User: The target is the tRNA threonylcarbamoyladenosine biosynthesis protein TsaE from Rhodobacterales.

Target sequence: MKEFILLNQTFETNSINEKEMAELARQIGQIIQFDDTLLLSGEIGAGKSYFCRKLIQSRQLYPEEVPSPTFTLVQTYETNSGEIWHVDLYRLTSAEALIELGLSEAFEEKICLIEWPDLALEIAPENALNLEILITSEQQRKVKFSWTCSNTWNKRIEAISKNFIAK

Starting antibody Fv, numbered sequentially along each chain: VH: EVQLQQSGPVLVKPGASVKISCKASGYRFLTSPIHWVRQSNGKSLEWIGRIIPVSGKTSYKHNFKDKASLTVDKSSSTAYMELHSLTSEDSAVYYCARRSFAYWGQGTTLTVSS VL: QAVVTQESALTTSPGETVTLTCRSSTGAITTGNYANWVQEKPDHLFTGLIAGATKRNPGVPARFSGSLIGDKAALTITGAQTEDEAIYFCALKIGDNYVFGGGTKLTVL

Co-folded model of the target and the binder:
């Protein structure tokens, strides 16, 4: 196992459309398990909630509506392989509110999809995967993945990257 | 590697209080709950409670609410359990554990004897 | 008062497959109970084997697996070894608390 001190790993997709974004979300959904955390950043309208919705629906036998958790802060979903917490921190102003939501325990026991993750960065687990969604045109996006826990993510992301690189 | 190093064995008289320490290393102490568990007379394990180090927020099993007090010292990455009003029924080996129960301290033997 | 029930003892032989079970008095065990399997070896040596019913902790041998079967959580040891002789505890999250089972003494002869 490599030492964790400063090693960052990254991967960036080509510009992808909405259908390709849904497929990326599905593939990420297939490889994550409980105690994995995804930290999703990007400007308003970049597609964070769409990504999370497609990921959640891909893990359900009978997909349900996945409304944005901007006002409820946390929405929870039972799936065939564990509970998903869909969290939106946009409206929060205090890191202490995260503890009241139960995120410290959720990070160890659930799949956590966190939109607007700035307040969570200091408490997020070392195995978190960062996703930044970048608008490249009205209908196109790039997704930048970054992580520090290479044992957790290197092979997982390598497998997915083969499907999202022009060859 | 993850380590949870507990304080040494303790012998006290009934009515005393004791404070058991659990020093953590090898992971992000502030974000991972620390659980406390005891094992009496080689019997089953009893969950006492847990503390979230970043906030100090605690949760206790109801029968331990007045028996145990969990605290942390963030600067030393050390969790503490104080046990109050000890009786012989409190004689046990006490453990800290993290990542639910993946990693355990070595245990602290508490003997309460008149 | 939730009660978590395990077999008190099981005996197996090297190379055999053995399954330990864990049952809750509160109903069927689900993923929300975050079942953990913990091994106790002599002199109070505790090691977490399985988290969340199914996930093997780092460094745990592949012969250990966890599952939900019917209403129960199960720990299966495929190809038991003599060093697997130990006490195995199940822990379930019920409400905001964890509840341990009584432990199963596994003997490997």
């Amino acid at each position: 196992m490599k030492e964790f001190i400063l090693l960052n790993q990254t991967f960036e997709t080509n510009s992808i459309n909405e259908k390709e974004m849904a497929e990326l979300a599905r593939q990420i959904g297939q490889i994550i398990q409980f105690d994995d955390t995804l930290l999703l950043s990007g400007e308003i309208g970049a597609g964070k909630s769409y990504f999370c919705r497609k990921l959640i629906q891909s893990r359900q036998l009978y997909p349900e509506e996945v409304p944005s958790p901007t006002f409820t802060l946390v929405q929870t979903y039972e799936t065939n392989s564990g509970e998903i917490w869909h969290v939106d921190l946009y409206r929060l102003t205090s890191a202490e509110a995260l503890i009241e939501l139960g995120l410290s325990e959720a990070f160890e026991e659930k799949i956590c999809l966190i939109e607007w993750p700035d307040l969570a960065l200091e408490i997020a687990p070392e195995n978190a995967l960062n996703l930044e969604i970048l608008i490249t045109s009205e209908q196109q996006r790039k997704v930048k993945f970054s992580w520090t826990c290479s044992n957790t993510w290197n092979k997982r992301i390598e497998a997915i990257s083969k499907n999202f690189i022009a060859k | 590697e993850v380590q949870l190093q507990q304080s040494g064995p303790v012998l006290v008289k009934p009515g005393a209080s004791v404070k058991i320490s659990c020093k953590a290393s090898g992971y992000r102490f502030l974000t991972s709950p620390i659980h406390w568990v005891r094992q009496s007379n080689g019997k089953s394990l009893e969950w006492i409670g847990r503390i979230i180090p970043v906030s100090g927020k605690t949760s206790y099993k109801h029968n331990f609410k007045d028996k145990a007090s969990l605290t942390v010292d963030k600067s030393s990455s050390t969790a503490y359990m104080e046990l109050h009003s000890l009786t012989s029924e409190d004689s046990a080996v006490y453990y800290c554990a993290r990542r639910s129960f993946a990693y355990w301290g070595q245990g602290t033997t508490l003997t309460v004897s008149s | 008062q939730a009660v978590v029930t395990q077999e008190s003892a099981l005996t197996t032989s090297p190379g055999e497959t053995v399954t330990l079970t864990c049952r809750s008095s509160t109903g069927a065990i689900t993923t929300g109970n975050y079942a953990n399997w913990v091994q106790e070896k002599p002199d109070h040596l505790f090691t977490g084997l399985i988290a969340g019913a199914t996930k093997r902790n780092p460094g745990v041998p592949a012969r250990f697996s966890g599952s939900l079967i019917g209403d129960k959580a199960a720990l299966t040891i495929t190809g038991a070894q003599t060093e697997d002789e130990a006490i195995y505890f199940c822990a379930l999250k019920i409400g905001d608390n964890y509840v341990f089972g009584g432990g199963t003494k596994l003997t490997v002869l």

Reply: All structures and binding outcomes here are computed predictions, not experimental measurements.

User: What does VL tyrosine 98 to arginine do to affinity?

Reply: It raises predicted affinity and becomes the reference. In CDR-L3, a hydrogen bond to target Glu109 becomes a salt bridge, which plausibly suits this acidic helix. VH Leu30 also gains contact with target Glu122.

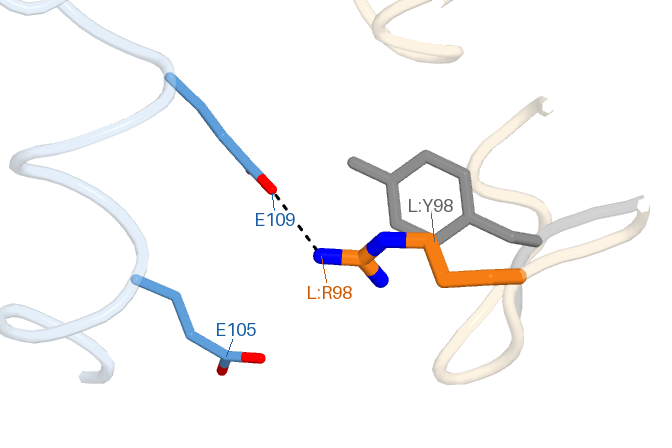
VL tyrosine 98 to arginine near target Glu105 and Glu109, with the old side chain gray, the new orange and target residues blue. Each close-up shows one of several predicted models, with close polar atoms joined by dashes; the discussion ignores those that don't recur across predictions.

User: I only have budget for improvements. Does VH isoleucine 52 to valine qualify?

Reply: No, predicted binding falls sharply. This CDR-H2 isoleucine rests against target Ser104. Valine, one carbon shorter, only grazes the surface, suggesting that reach matters.

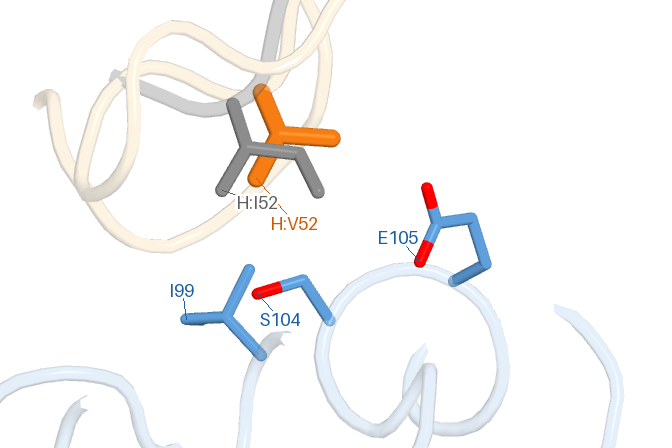
VH isoleucine 52 to valine near target Ile99, Ser104 and Glu105.

User: How would VH threonine 31 to phenylalanine change engagement?

Reply: It weakens modelled engagement. The CDR-H1 ring adds target Glu122 to threonine's contact with Ile123, but VH Arg28, Leu30 and Val54 each lose a contact. Its bulk may displace them.

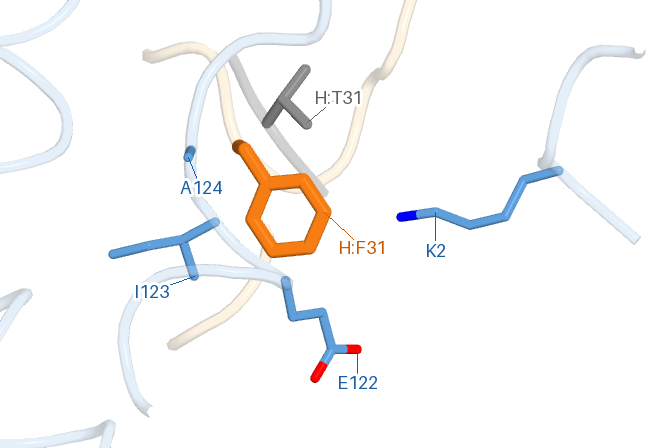
VH threonine 31 to phenylalanine near target Glu122, Ile123 and Ala124.

User: Evaluate VL tyrosine 34 to asparagine against the reference.

Reply: It is predicted to outperform the reference, and replaces it. This CDR-L1 position gives up target Glu108 and Glu109 but keeps Phe34, while VL Lys55 gains a hydrogen bond to that phenylalanine's backbone. A smaller residue may let the target loop settle better.

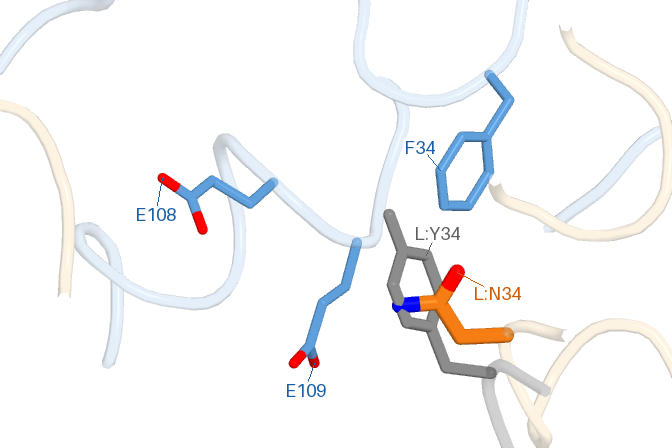
VL tyrosine 34 to asparagine near target Phe34, Glu108 and Glu109.

User: What does VH tyrosine 27 to phenylalanine do to affinity?

Reply: It greatly reduces predicted affinity. Tyrosine only brushes target Glu126 and phenylalanine makes no lasting contact, yet VH Thr31, Ile52 and Val54 all lose packing. The hydroxyl may support CDR-H1's shape.

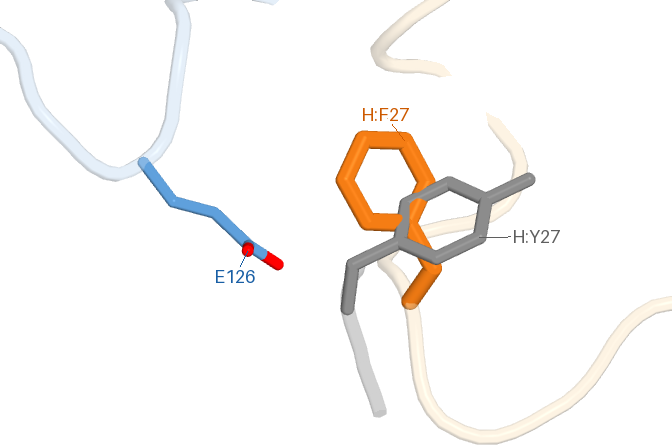
VH tyrosine 27 to phenylalanine near target Glu126.

User: Does VH isoleucine 52 to valine merit my budget on the current reference?

Reply: No, predicted binding drops here too. Valine contacts target Glu105 instead of Ser104, and VH Arg28 loses hydrogen bonds to target Leu121 and Glu126. The shorter side chain seems to shift the fit.

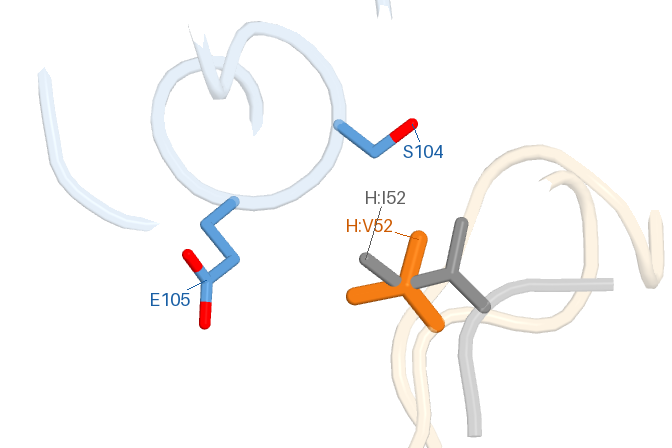
VH isoleucine 52 to valine near target Ser104 and Glu105.

User: How would VH glycine 26 to arginine change engagement?

Reply: It weakens predicted engagement. Neither residue makes steady contact with the target from this CDR-H1 position, so contacts don't explain the loss.

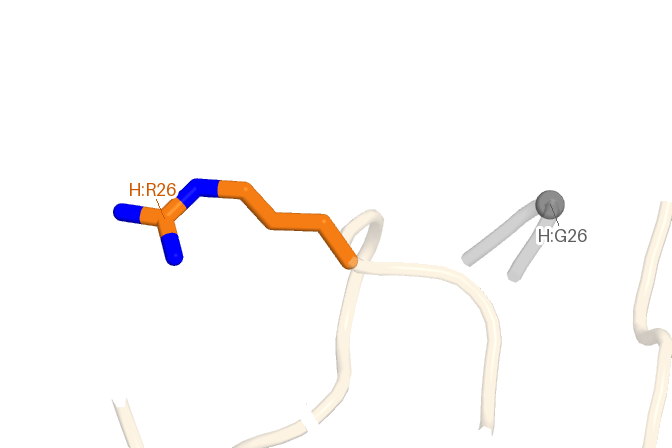
VH glycine 26 to arginine, with the old binder overlaid on the new pose and no target residue close enough to draw.

User: Evaluate VH threonine 31 to glycine with VL lysine 55 to tyrosine.

Reply: The pair is predicted to underperform the reference. Glycine gives up packing against target Ile123 and Ala124. In CDR-L2, tyrosine still touches target Phe34 but loses lysine's salt bridges to Asp35 and Asp36. Either mutation could be responsible.

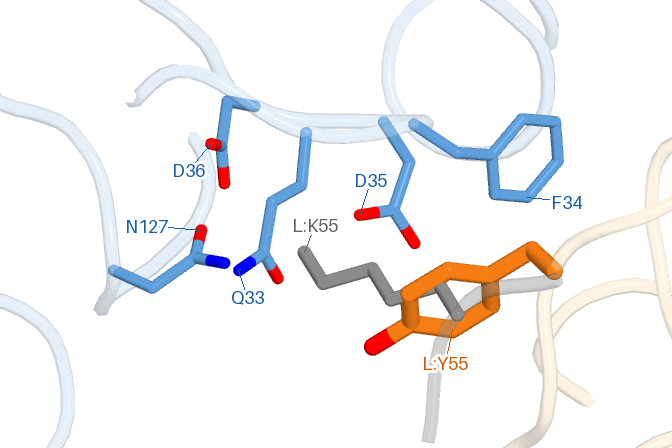
VL lysine 55 to tyrosine near target Gln33, Phe34, Asp35 and Asp36.

User: What do VH valine 54 to phenylalanine and VH serine 100 to glycine do to affinity?

Reply: They leave predicted affinity about level, so the reference stays. The CDR-H2 ring keeps target Ile99 and Ile123 and adds Ala95, Glu96 and Glu122, though VH Leu30 loses Glu122. In CDR-H3, glycine preserves the hydrogen bond to target Glu108, which uses the binder's backbone.

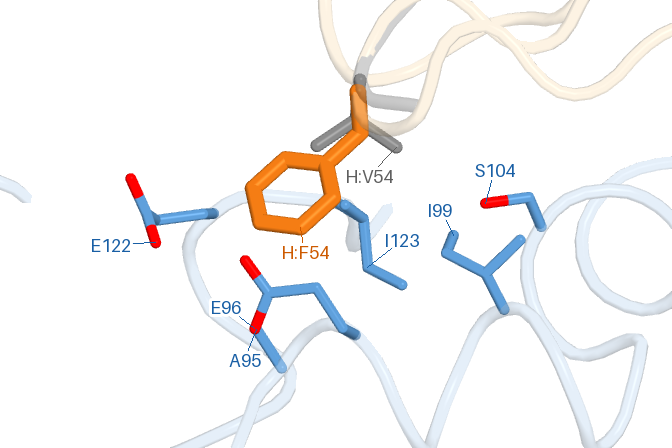
VH valine 54 to phenylalanine near target Ala95, Glu96, Ile99, Glu122 and Ile123.

User: Does VH arginine 99 to lysine qualify for my budget?

Reply: No, predicted binding is essentially flat. Lysine keeps the CDR-H3 salt bridge to target Asp35 but loses the hydrogen bond to its backbone and the contact with Glu108. Positive charge may be the main need here.

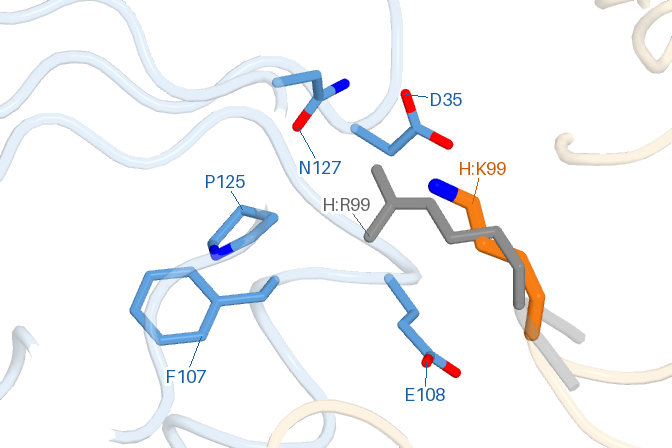
VH arginine 99 to lysine near target Asp35, Phe107 and Glu108.

User: How would VH proline 33 to arginine with VL lysine 93 to asparagine change engagement?

Reply: Modelled engagement hardly changes. Where the CDR-H1 proline lay against target Glu108, arginine forms salt bridges to Glu105, Glu108 and Glu109. Asparagine gives up CDR-L3's lysine bridge to Glu109, so gain and loss may cancel.

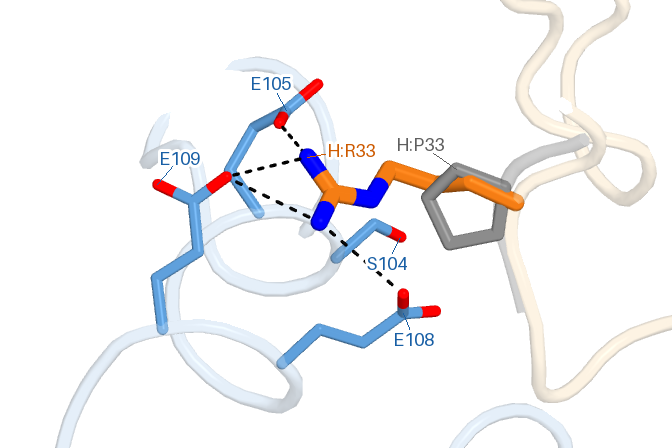
VH proline 33 to arginine near target Glu105, Glu108 and Glu109.

User: Evaluate VH proline 33 to asparagine with VL arginine 98 to isoleucine.

Reply: The pair is predicted to outperform the reference, and both mutations carry forward. Asparagine hydrogen-bonds to target Ser104's backbone and offers Glu108 a backbone NH, which proline lacks. Isoleucine loses the bridge to target Glu109 and makes no steady contact. This trial alone cannot apportion credit.

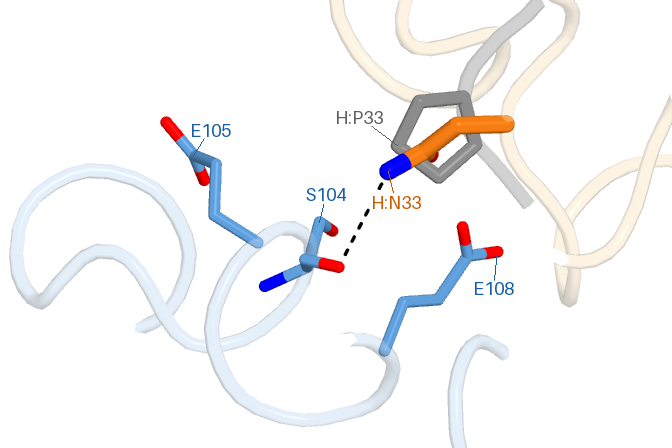
VH proline 33 to asparagine near target Ser104, Glu105 and Glu108.

User: What do VH threonine 31 to serine and VH asparagine 33 to proline do to affinity?

Reply: They reduce predicted affinity. Serine keeps target Ile123 but loses Ala124, and proline removes both of asparagine's hydrogen bonds. New bonds from other VH residues to target Glu108 and Glu126 apparently don't compensate.

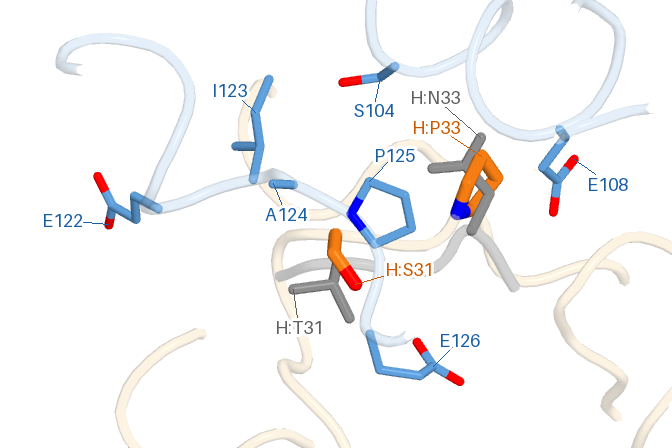
VH threonine 31 to serine and asparagine 33 to proline near target Ser104, Glu108, Ile123 and Ala124.

User: Is VH leucine 30 to valine worth my budget?

Reply: No, predicted binding stays about the same. Leucine leans on target Glu122 while valine scarcely reaches it, so this CDR-H1 contact probably contributes little.

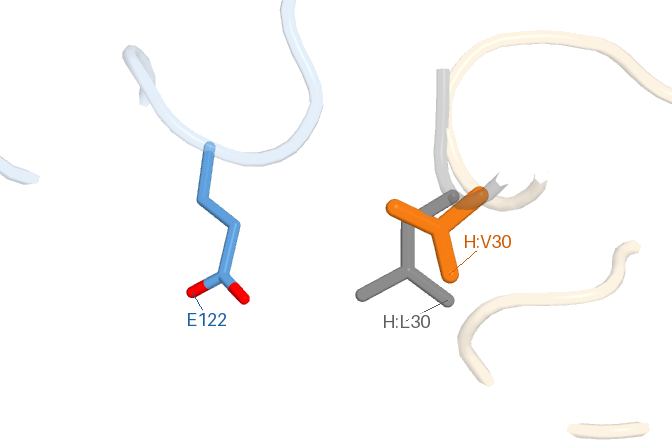
VH leucine 30 to valine near target Glu122.

User: How would VH asparagine 33 to proline alone change engagement?

Reply: It greatly weakens predicted engagement. Proline still touches target Glu108, but the hydrogen bonds to it and Ser104 vanish, and VH Arg28, Thr31 and Arg99 each lose a contact. This isolates VH Asn33 as important in the reference, probably through those two bonds.

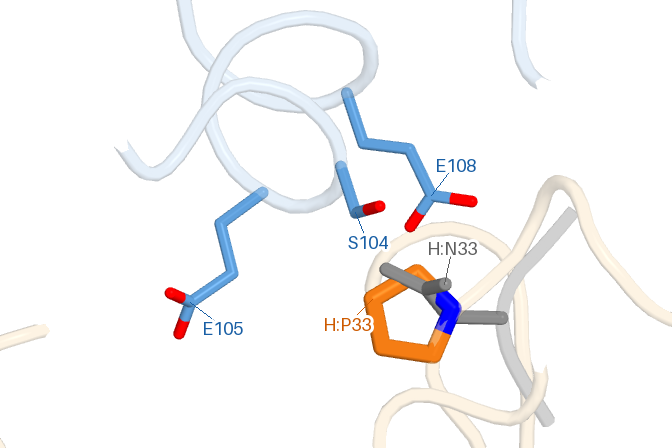
VH asparagine 33 to proline near target Ser104, Glu105 and Glu108.

User: Evaluate VH leucine 30 to tyrosine.

Reply: It is predicted to roughly match the reference, which stays. Tyrosine covers target Glu122 as leucine does, while VH Thr31 loses target Ile123. Position 30 appears tolerant of size.

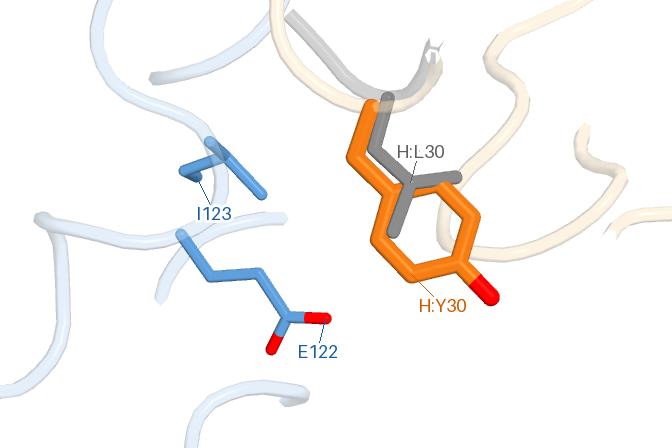
VH leucine 30 to tyrosine near target Glu122 and Ile123.

User: What does VL lysine 55 to leucine do to affinity?

Reply: It sharply reduces predicted affinity. Leucine keeps only target Gln33, losing the salt bridges to Asp35 and Asp36 and the hydrogen bond to Phe34's backbone. VH Arg99 and Ser100 lose hydrogen bonds too. As with the tyrosine variant, this acidic loop seems to miss the positive charge.

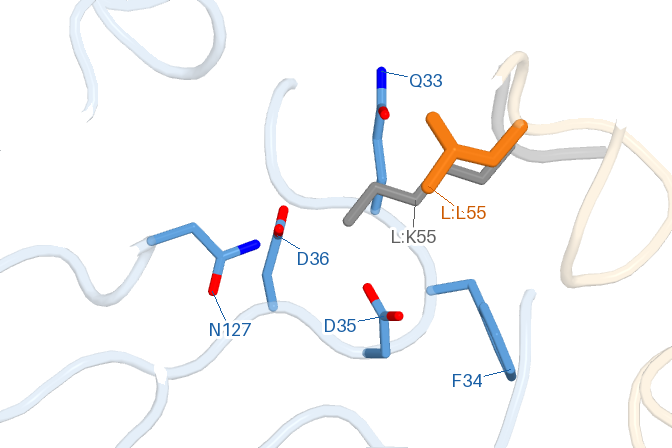
VL lysine 55 to leucine near target Gln33, Phe34, Asp35 and Asp36.

User: Which design is best overall, and what does this target want?

Reply: The best carries VH proline 33 to asparagine, VL tyrosine 34 to asparagine and VL tyrosine 98 to isoleucine. It is predicted to bind far better than the start, with a confidently modelled interface.

Its sequence: VH: EVQLQQSGPVLVKPGASVKISCKASGYRFLTSNIHWVRQSNGKSLEWIGRIIPVSGKTSYKHNFKDKASLTVDKSSSTAYMELHSLTSEDSAVYYCARRSFAYWGQGTTLTVSS VL: QAVVTQESALTTSPGETVTLTCRSSTGAITTGNNANWVQEKPDHLFTGLIAGATKRNPGVPARFSGSLIGDKAALTITGAQTEDEAIYFCALKIGDNIVFGGGTKLTVL

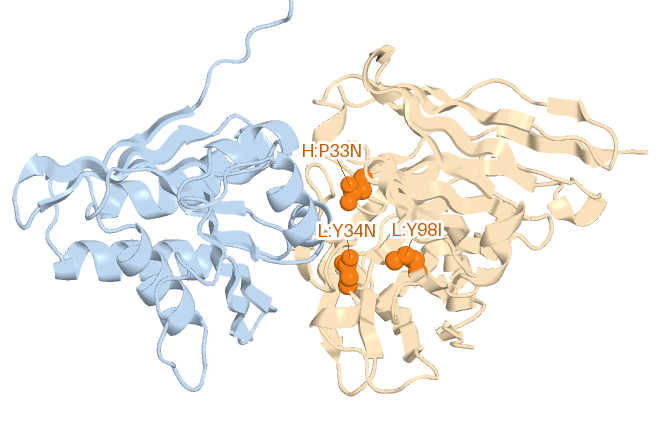
The final complex, with the target pale blue, the binder pale orange and side chains that differ from the start as orange spheres.

The predictions favor positive charge facing target Asp35 and Asp36: lysine at VL 55, and arginine or lysine at VH 99. Along the target's acidic helix, they favor asparagine at VH 33 bonding to Ser104 and Glu108, with isoleucine at VH 52 beside it. Against target Phe34, they prefer asparagine to tyrosine at VL 34.

The best design also pairs VL Lys93 with target Glu109 and sets VH Arg28 and Thr31 along target Leu121 to Glu126, though no single mutation tests that lysine or arginine. VH 30 is forgiving, and VL 98 need not carry a charge when VH Asn33 is present.

The predictions disfavor uncharged replacements at VL 55, proline at VH 33, valine at VH 52 and phenylalanine at VH 31. They also favor keeping VH Gly26 and Tyr27, although these make little or no contact with the target.